# Side-chain replacements in a minibinder against an ISAs1 family transposase

A tryptophan near the end of the target chain marked the site, a largely hydrophobic, helical surface on an ISAs1 family transposase from Alteromonadales. The sequence used may represent one domain of that protein.

Target sequence: MNGLTLLDHISIIREHRQEWKVTHKLPEILFLAITATIAGAEGWDEISDFGEDNIEWLRKFSDYENGIPSYHTIARVFSAMNPKEFQKAFIAWMNDC

Starting design, an 80-residue, three-helix minibinder: VRYFFEALAGADPDDEDVDVLAVLEALYARLKKVEKALEEAERESDDDDEREDIRMQLEIVRFFLRMLRRRIRRRRRARA

In silico complex, binder last:
Amino acid sequence: MNGLTLLDHISIIREHRQEWKVTHKLPEILFLAITATIAGAEGWDEISDFGEDNIEWLRKFSDYENGIPSYHTIARVFSAMNPKEFQKAFIAWMNDC
Amino acid sequence: VRYFFEALAGADPDDEDVDVLAVLEALYARLKKVEKALEEAERESDDDDEREDIRMQLEIVRFFLRMLRRRIRRRRRARA
Repeated sequence: MNGLTLLDHISIIREHRQEWKVTHKLPEILFLAITATIAGAEGWDEISDFGEDNIEWLRKFSDYENGIPSYHTIARVFSAMNPKEFQKAFIAWMNDC
Repeated sequence: VRYFFEALAGADPDDEDVDVLAVLEALYARLKKVEKALEEAERESDDDDEREDIRMQLEIVRFFLRMLRRRIRRRRRARA
């Protein structure tokens, strides 16, 4: 059995937003945050700026149909999520490879 | 946000005394092993769809390695 991709692992994390209010999918927000923080982003605004600067690259891996979320959206999503679930997903991906 | 990166490397997000250079080096070493495993898996795969998935994962891992290497070198120069 082949390992799951990074996006597969982060897609397991539960979405708590109402479906009709969701402009930016949770896996896309999480992938953005992972890549930006590894690149050195230290705040939600820097994560959003990284996304805008690198959207062509990000779109190789996910649609980002509605572009990059604002920093307000990123912060709200992370306030509703257990950070240890996010850590667990990333570590599980590395172990799966 | 600052705890987020340290948590990716497995550090305790509540530990304010985290040595950032050590975290960067540990994550780099771990991802280097991931890169090697994916390269081997690509060479051994006979399935076109599987190889495409592996190539996409390699592009992500190599991006992470490039960013981490730049950050490690910058911090090493600052400590020297």

All structures and outcomes here came from prediction, and no affinity was measured. Each candidate was made from the running best and compared with it. Residues belong to the binder unless labelled as the target's.

Candidate 1. L27F+Q57R+F63N+R71K seemed to hurt predicted binding severely. No reliable pose emerged, so the cause was unclear. Originally, L27 lay against target M94, Q57 hydrogen-bonded to target W93, F63 rested on target F50 and W57, and R71 hydrogen-bonded to the backbone of target T37 and I38.

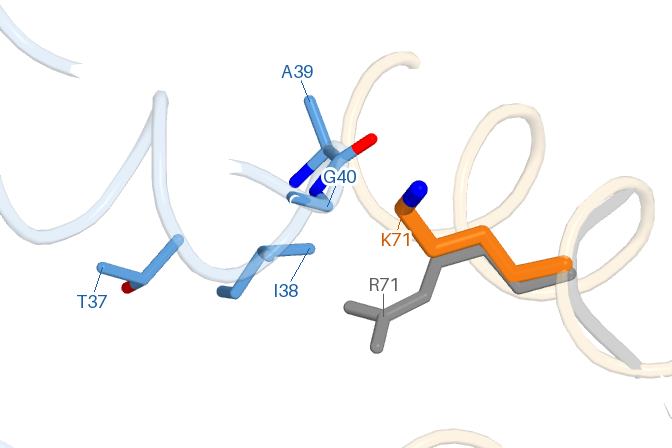
R71K, overlaid on the earlier pose near target T37 to G40, with the old side chain gray, the new one orange and target residues blue. These views use one predicted model apiece and draw its polar contacts as dashes; the text goes by what most predictions agree on, which may be fewer bonds.

Candidate 2. R2D+F4L+G10Y+Q57W appeared to impair modelled binding greatly. This complex also could not be placed with confidence. Tryptophan may have been too bulky for the space Q57 occupied between target T5 and W93, although the other replacements could have contributed.

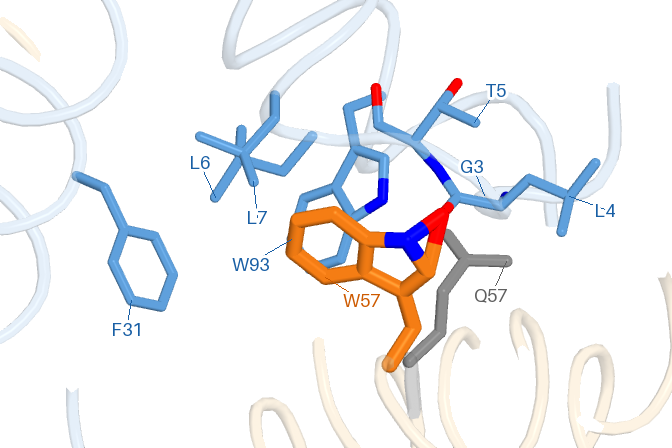
Q57W among target T5, L6, F31 and W93.

Candidate 3. The binder bearing L31F+D53N+R71Q was predicted to engage the target less tightly than the running best. F31, in helix 2, added target F90 to the leucine's contacts with target W93 and M94, while N53 only grazed target G3. Q71 kept a backbone hydrogen bond to target I38 but not to target T37, plausibly because glutamine is shorter than arginine and has fewer donors.

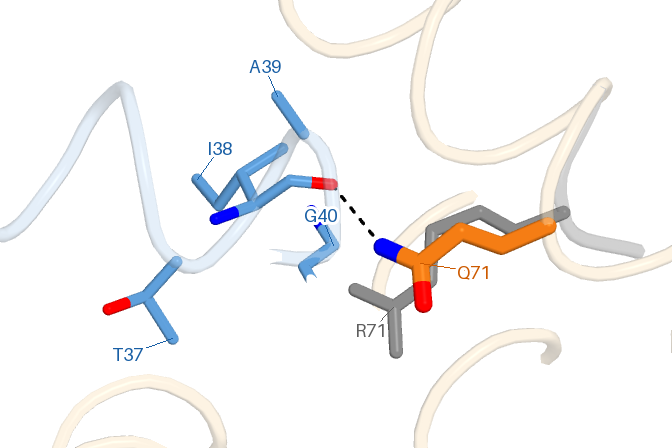
R71Q beside target T37, I38, A39 and G40.

Candidate 4. L8M+A37M+E50D+F63N seemed to reduce predicted affinity. M8 extended its packing to target I34 and T37, but N63 lost target F50, and F64 lost target F90 and W93. A small polar amide was probably a poor substitute for a ring lying against aromatic residues.

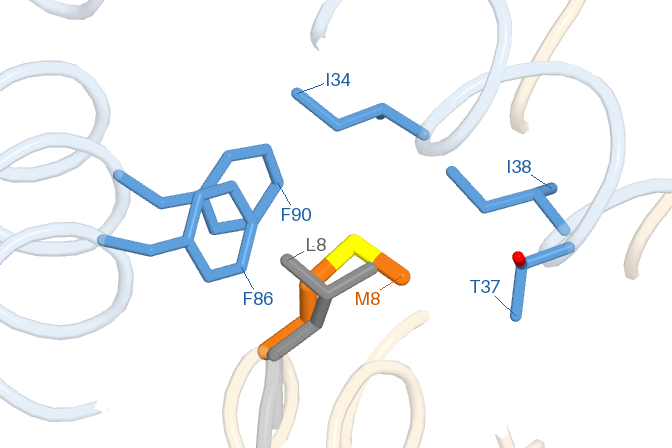
L8M against target I34, T37, I38, F86 and F90.

Candidate 5. A7R+E50F+F64Y+R71A appeared to weaken computed binding. Y64 hydrogen-bonded to target T35 but left target F90 and W93. The backbone hydrogen bond from position 7 to target Q87 disappeared, and alanine, lacking side-chain donors, preserved none of R71's contacts.

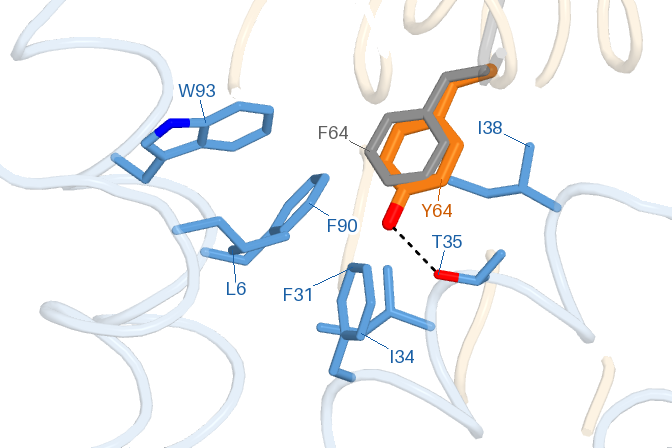
F64Y near target I34, T35, I38, F90 and W93.

Candidate 6. With L31N+I60F+F64M, the binder was expected to hold the target far less tightly than the running best. No dependable pose was obtained. All three positions had faced hydrophobic residues, so asparagine beside target W93 and M94, or crowding by a ring against target F31 and F61, may have been costly.

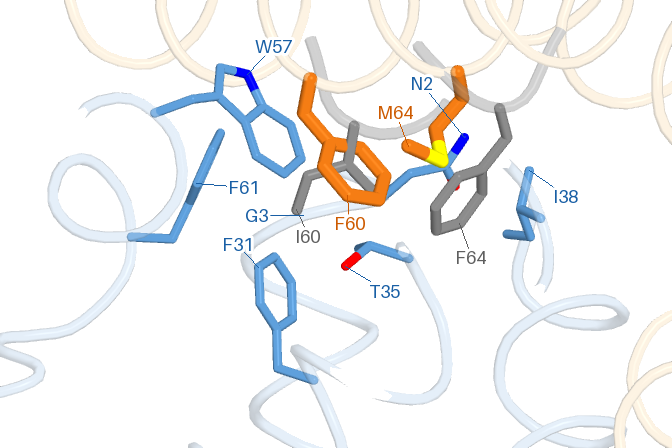
I60F+F64M near target F31, T35, I38, W57 and F61.

Candidate 7. A11P+L38M+R71K seemed to do great harm to predicted binding. M38 reached target W93 as well as target C97, but K71 merely leaned on target I38, without arginine's backbone hydrogen bonds. Proline may also have distorted the loop after helix 1, since A7 lost its packing against target Q87.

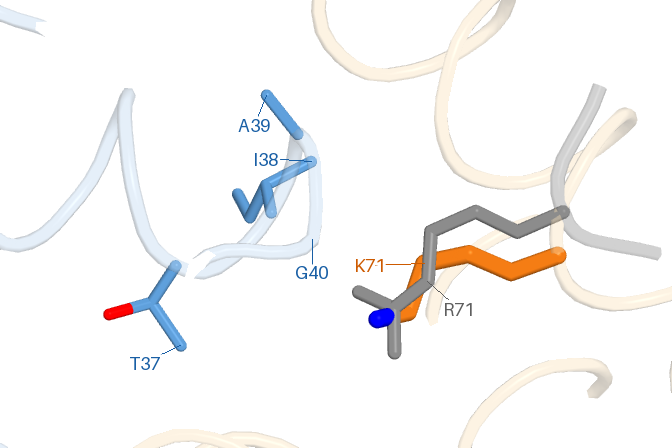
R71K beside target T37, I38, A39 and G40.

Candidate 8. R30F+E50Q+E59A+F64R appeared to impair modelled binding drastically. The pose was uncertain. Alanine could not reproduce E59's salt bridge to target K60 or its hydrogen bond to target W57, and R64 would have brought charge to the nonpolar patch around target I34 and I38.

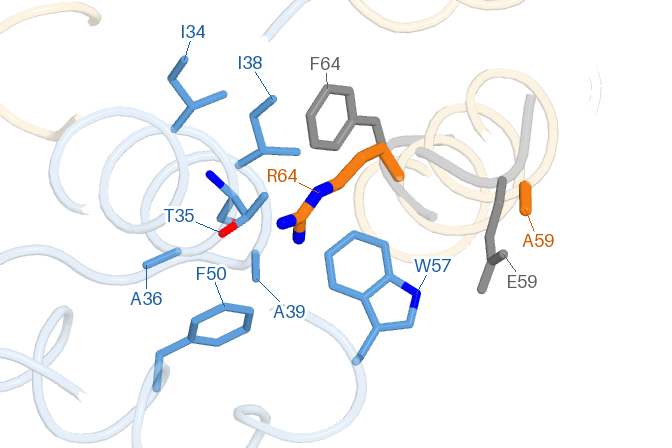
F64R+E59A, overlaid on the earlier pose near target I34, T35, I38, F50 and W57.

Candidate 9. The binder carrying F4V+A7V+R30A+I60Q had a much looser predicted hold than the running best. V7 gained target P83 and F86, but V4 lost target I34 and A30 gave up the hydrogen bond to target N95. Q60 still touched target F31 and F61, where a polar amide probably fitted less well than isoleucine.

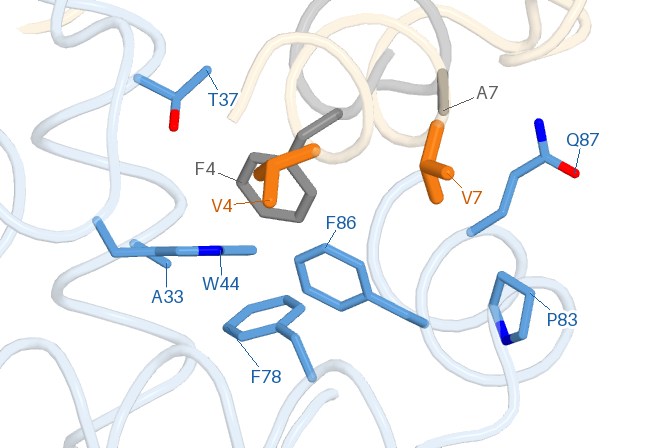
F4V+A7V near target T37, W44, F78, P83, F86 and Q87.

Candidate 10. A7I+G10A+E50D seemed to matter little for predicted binding, and the starting design remained the running best. I7 kept the backbone hydrogen bond to target Q87 and added packing on target P83 and F86, while F64 lost target F90. Positions 10 and 50 stayed at the fringe of the interface.

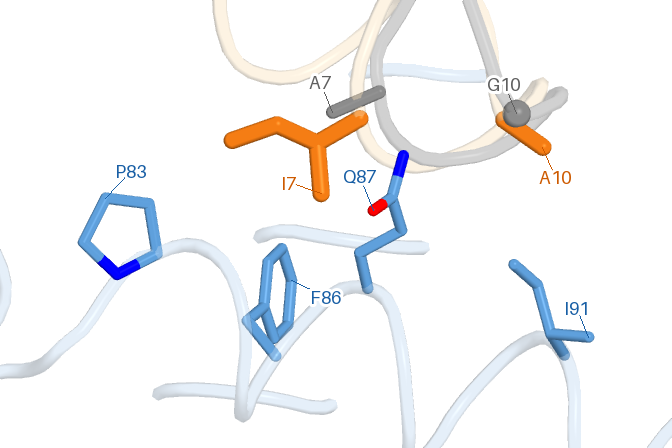
A7I+G10A near target P83, F86, Q87 and I91.

Candidate 11. L38K+E59F+I60Y appeared to weaken computed binding sharply. No trustworthy pose resulted. Possible causes included a charge beside target C97, removal of the acid paired with target K60, and an oversized side chain against target F31 and F61.

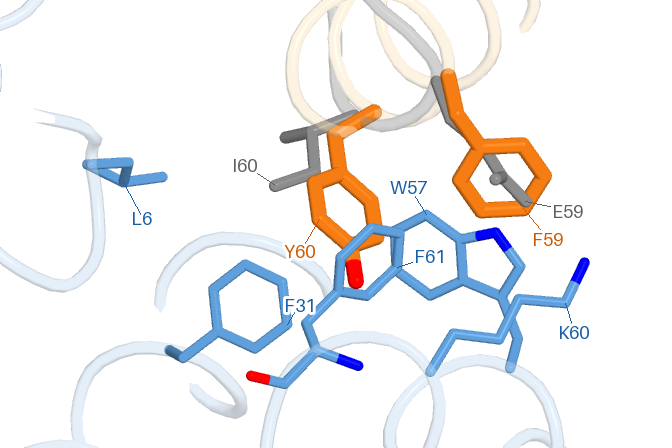
I60Y+E59F, overlaid on the earlier pose near target F31, W57, K60 and F61.

Candidate 12. The binder bearing V1M+A37S+Q57D was predicted to engage the target more tightly, and became the running best. The longer M1 added target T37 to valine's contacts, while S37 remained marginal. D57 kept the hydrogen bond to target W93 and gained another to the backbone of target L6. A short acceptor may have suited this spot better than arginine or tryptophan, although no replacement was tested alone.

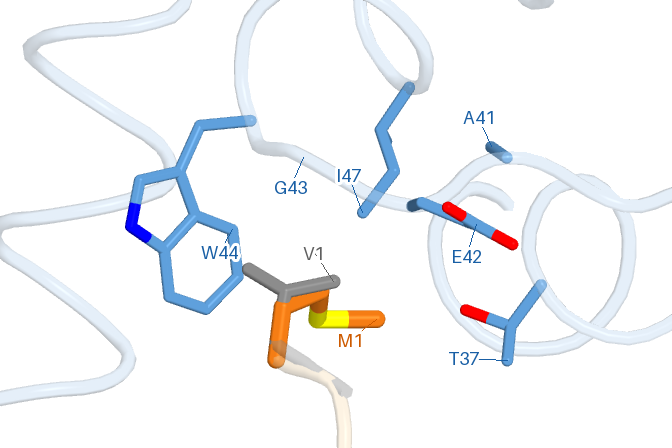
V1M near target T37, E42, G43, W44 and I47.

Candidate 13. A7R+R30K+L31F+D53N seemed to help predicted binding, and all four replacements were carried forward. F31 reached target I38 and F90 as well as target M94, and N53 hydrogen-bonded to the backbone of target G3. Nearby, M1 gained target I34, F4 gained target I91 and F5 gained target F90. These additions apparently outweighed the hydrogen bonds lost at positions 7 and 30. L31F+D53N had fared differently in candidate 3, perhaps because of R71Q or the earlier background.

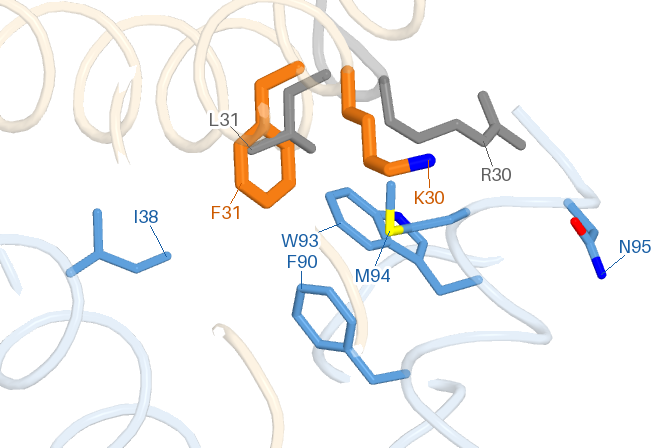
L31F+R30K near target I38, F90, W93, M94 and N95.

Candidate 14. L24Y+K33R+R71Q appeared to impair modelled binding. Positions 24 and 33 had no stable target contact before or after, which made R71Q the likeliest cause. Glutamine hydrogen-bonded to the backbone of target A39, in place of arginine's bonds to target T37 and I38 at the end of that helix.

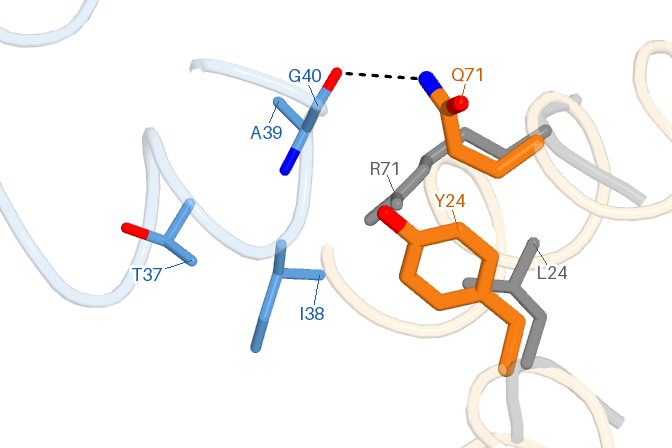
R71Q, from the candidate also bearing L24Y, beside target T37 to G40.

Candidate 15. With F5L+E52H+F63L+R71Q, the binder was expected to engage the target far less tightly than the running best. L5 lost target I38 and F90, L63 lost target T35 and F50, and Q71 bonded only to the backbone of target I38. The leucines probably covered too little of the surface the rings had occupied.

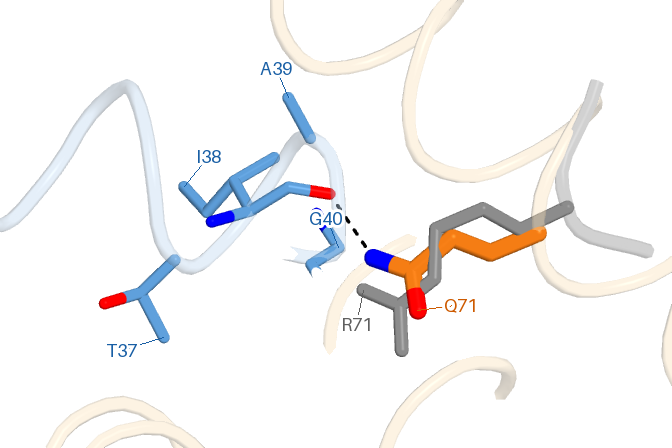
R71Q near target T37, I38, A39 and G40.

Candidate 16. F4L+V20K+F64S seemed to leave predicted affinity about unchanged, and was not retained. L4 shifted from target Q87, F90 and I91 toward target T37 and F78, and R7 regained the backbone hydrogen bond to target Q87. S64 kept only target I38, and the contacts did not explain why losing so much packing was tolerated.

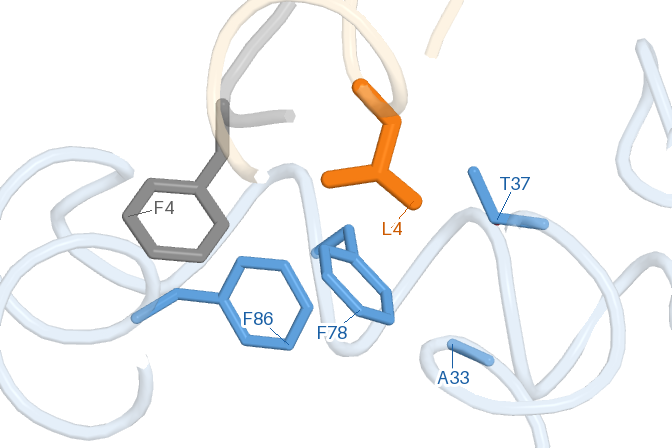
F4L near target A33, T37, F78 and F86, with the old binder overlaid on the new pose.

Candidate 17. F4L+A11L+R71Q appeared to diminish computed binding. L4 packed as in candidate 16, L11 just brushed target Q87, and Q71 again lacked the bond to target T37. Because F4L had been tolerated in that other combination, the loss of arginine was the likelier explanation.

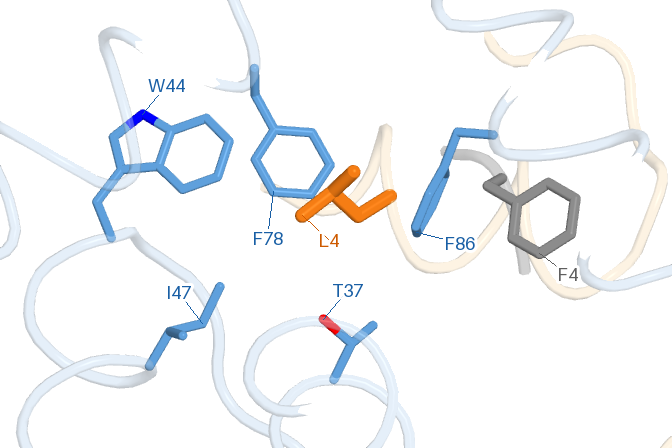
F4L near target T37, W44, F78 and F86, with the old binder overlaid on the new pose.

Candidate 13 was the best design overall. It carried V1M+A7R+R30K+L31F+A37S+D53N+Q57D, had a confidently modelled interface, and was predicted to bind far better than the starting design.

Final sequence: MRYFFERLAGADPDDEDVDVLAVLEALYAKFKKVEKSLEEAERESDDDDERENIRMDLEIVRFFLRMLRRRIRRRRRARA

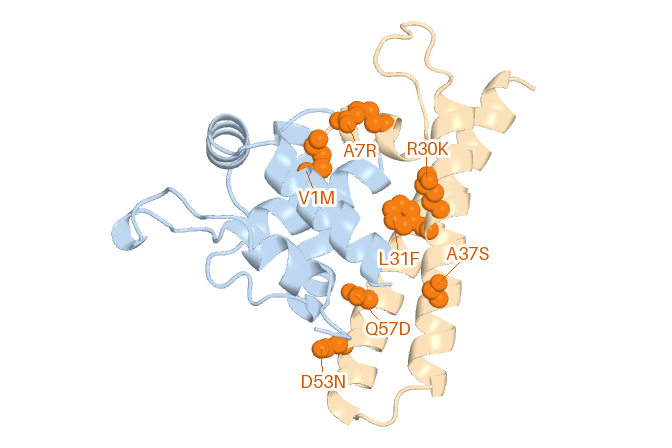
The final complex, with the target pale blue, the binder pale orange and side chains that differ from the start as orange spheres.

The predictions favored a broad hydrophobic face bordered by polar anchors. M1, F4, F5 and F31 supplied large nonpolar side chains for the surface formed by target I34, I38, F86 and F90. In helix 3, they favored a branched aliphatic residue at 60 against target F31 and F61, and an aromatic ring at 63 against target F50 and W57. At the borders, the preferred design had short polar residues at 53 and 57 to meet the target's N-terminal backbone and, from 57, target W93. It also kept an acid at 59 for target K60, and arginine at 71 for the backbone of target T37 and I38.

The predictions most consistently disfavored replacing R71, whether with lysine, glutamine or alanine. They also argued against bulky residues at 57, aromatic or polar residues at 60, smaller residues at 63 and removal of the acid at 59. Positions 4 and 64 were less strict than their packing suggested, accepting leucine and serine in one combination. Because replacements were always made in groups, each of these preferences remained an inference.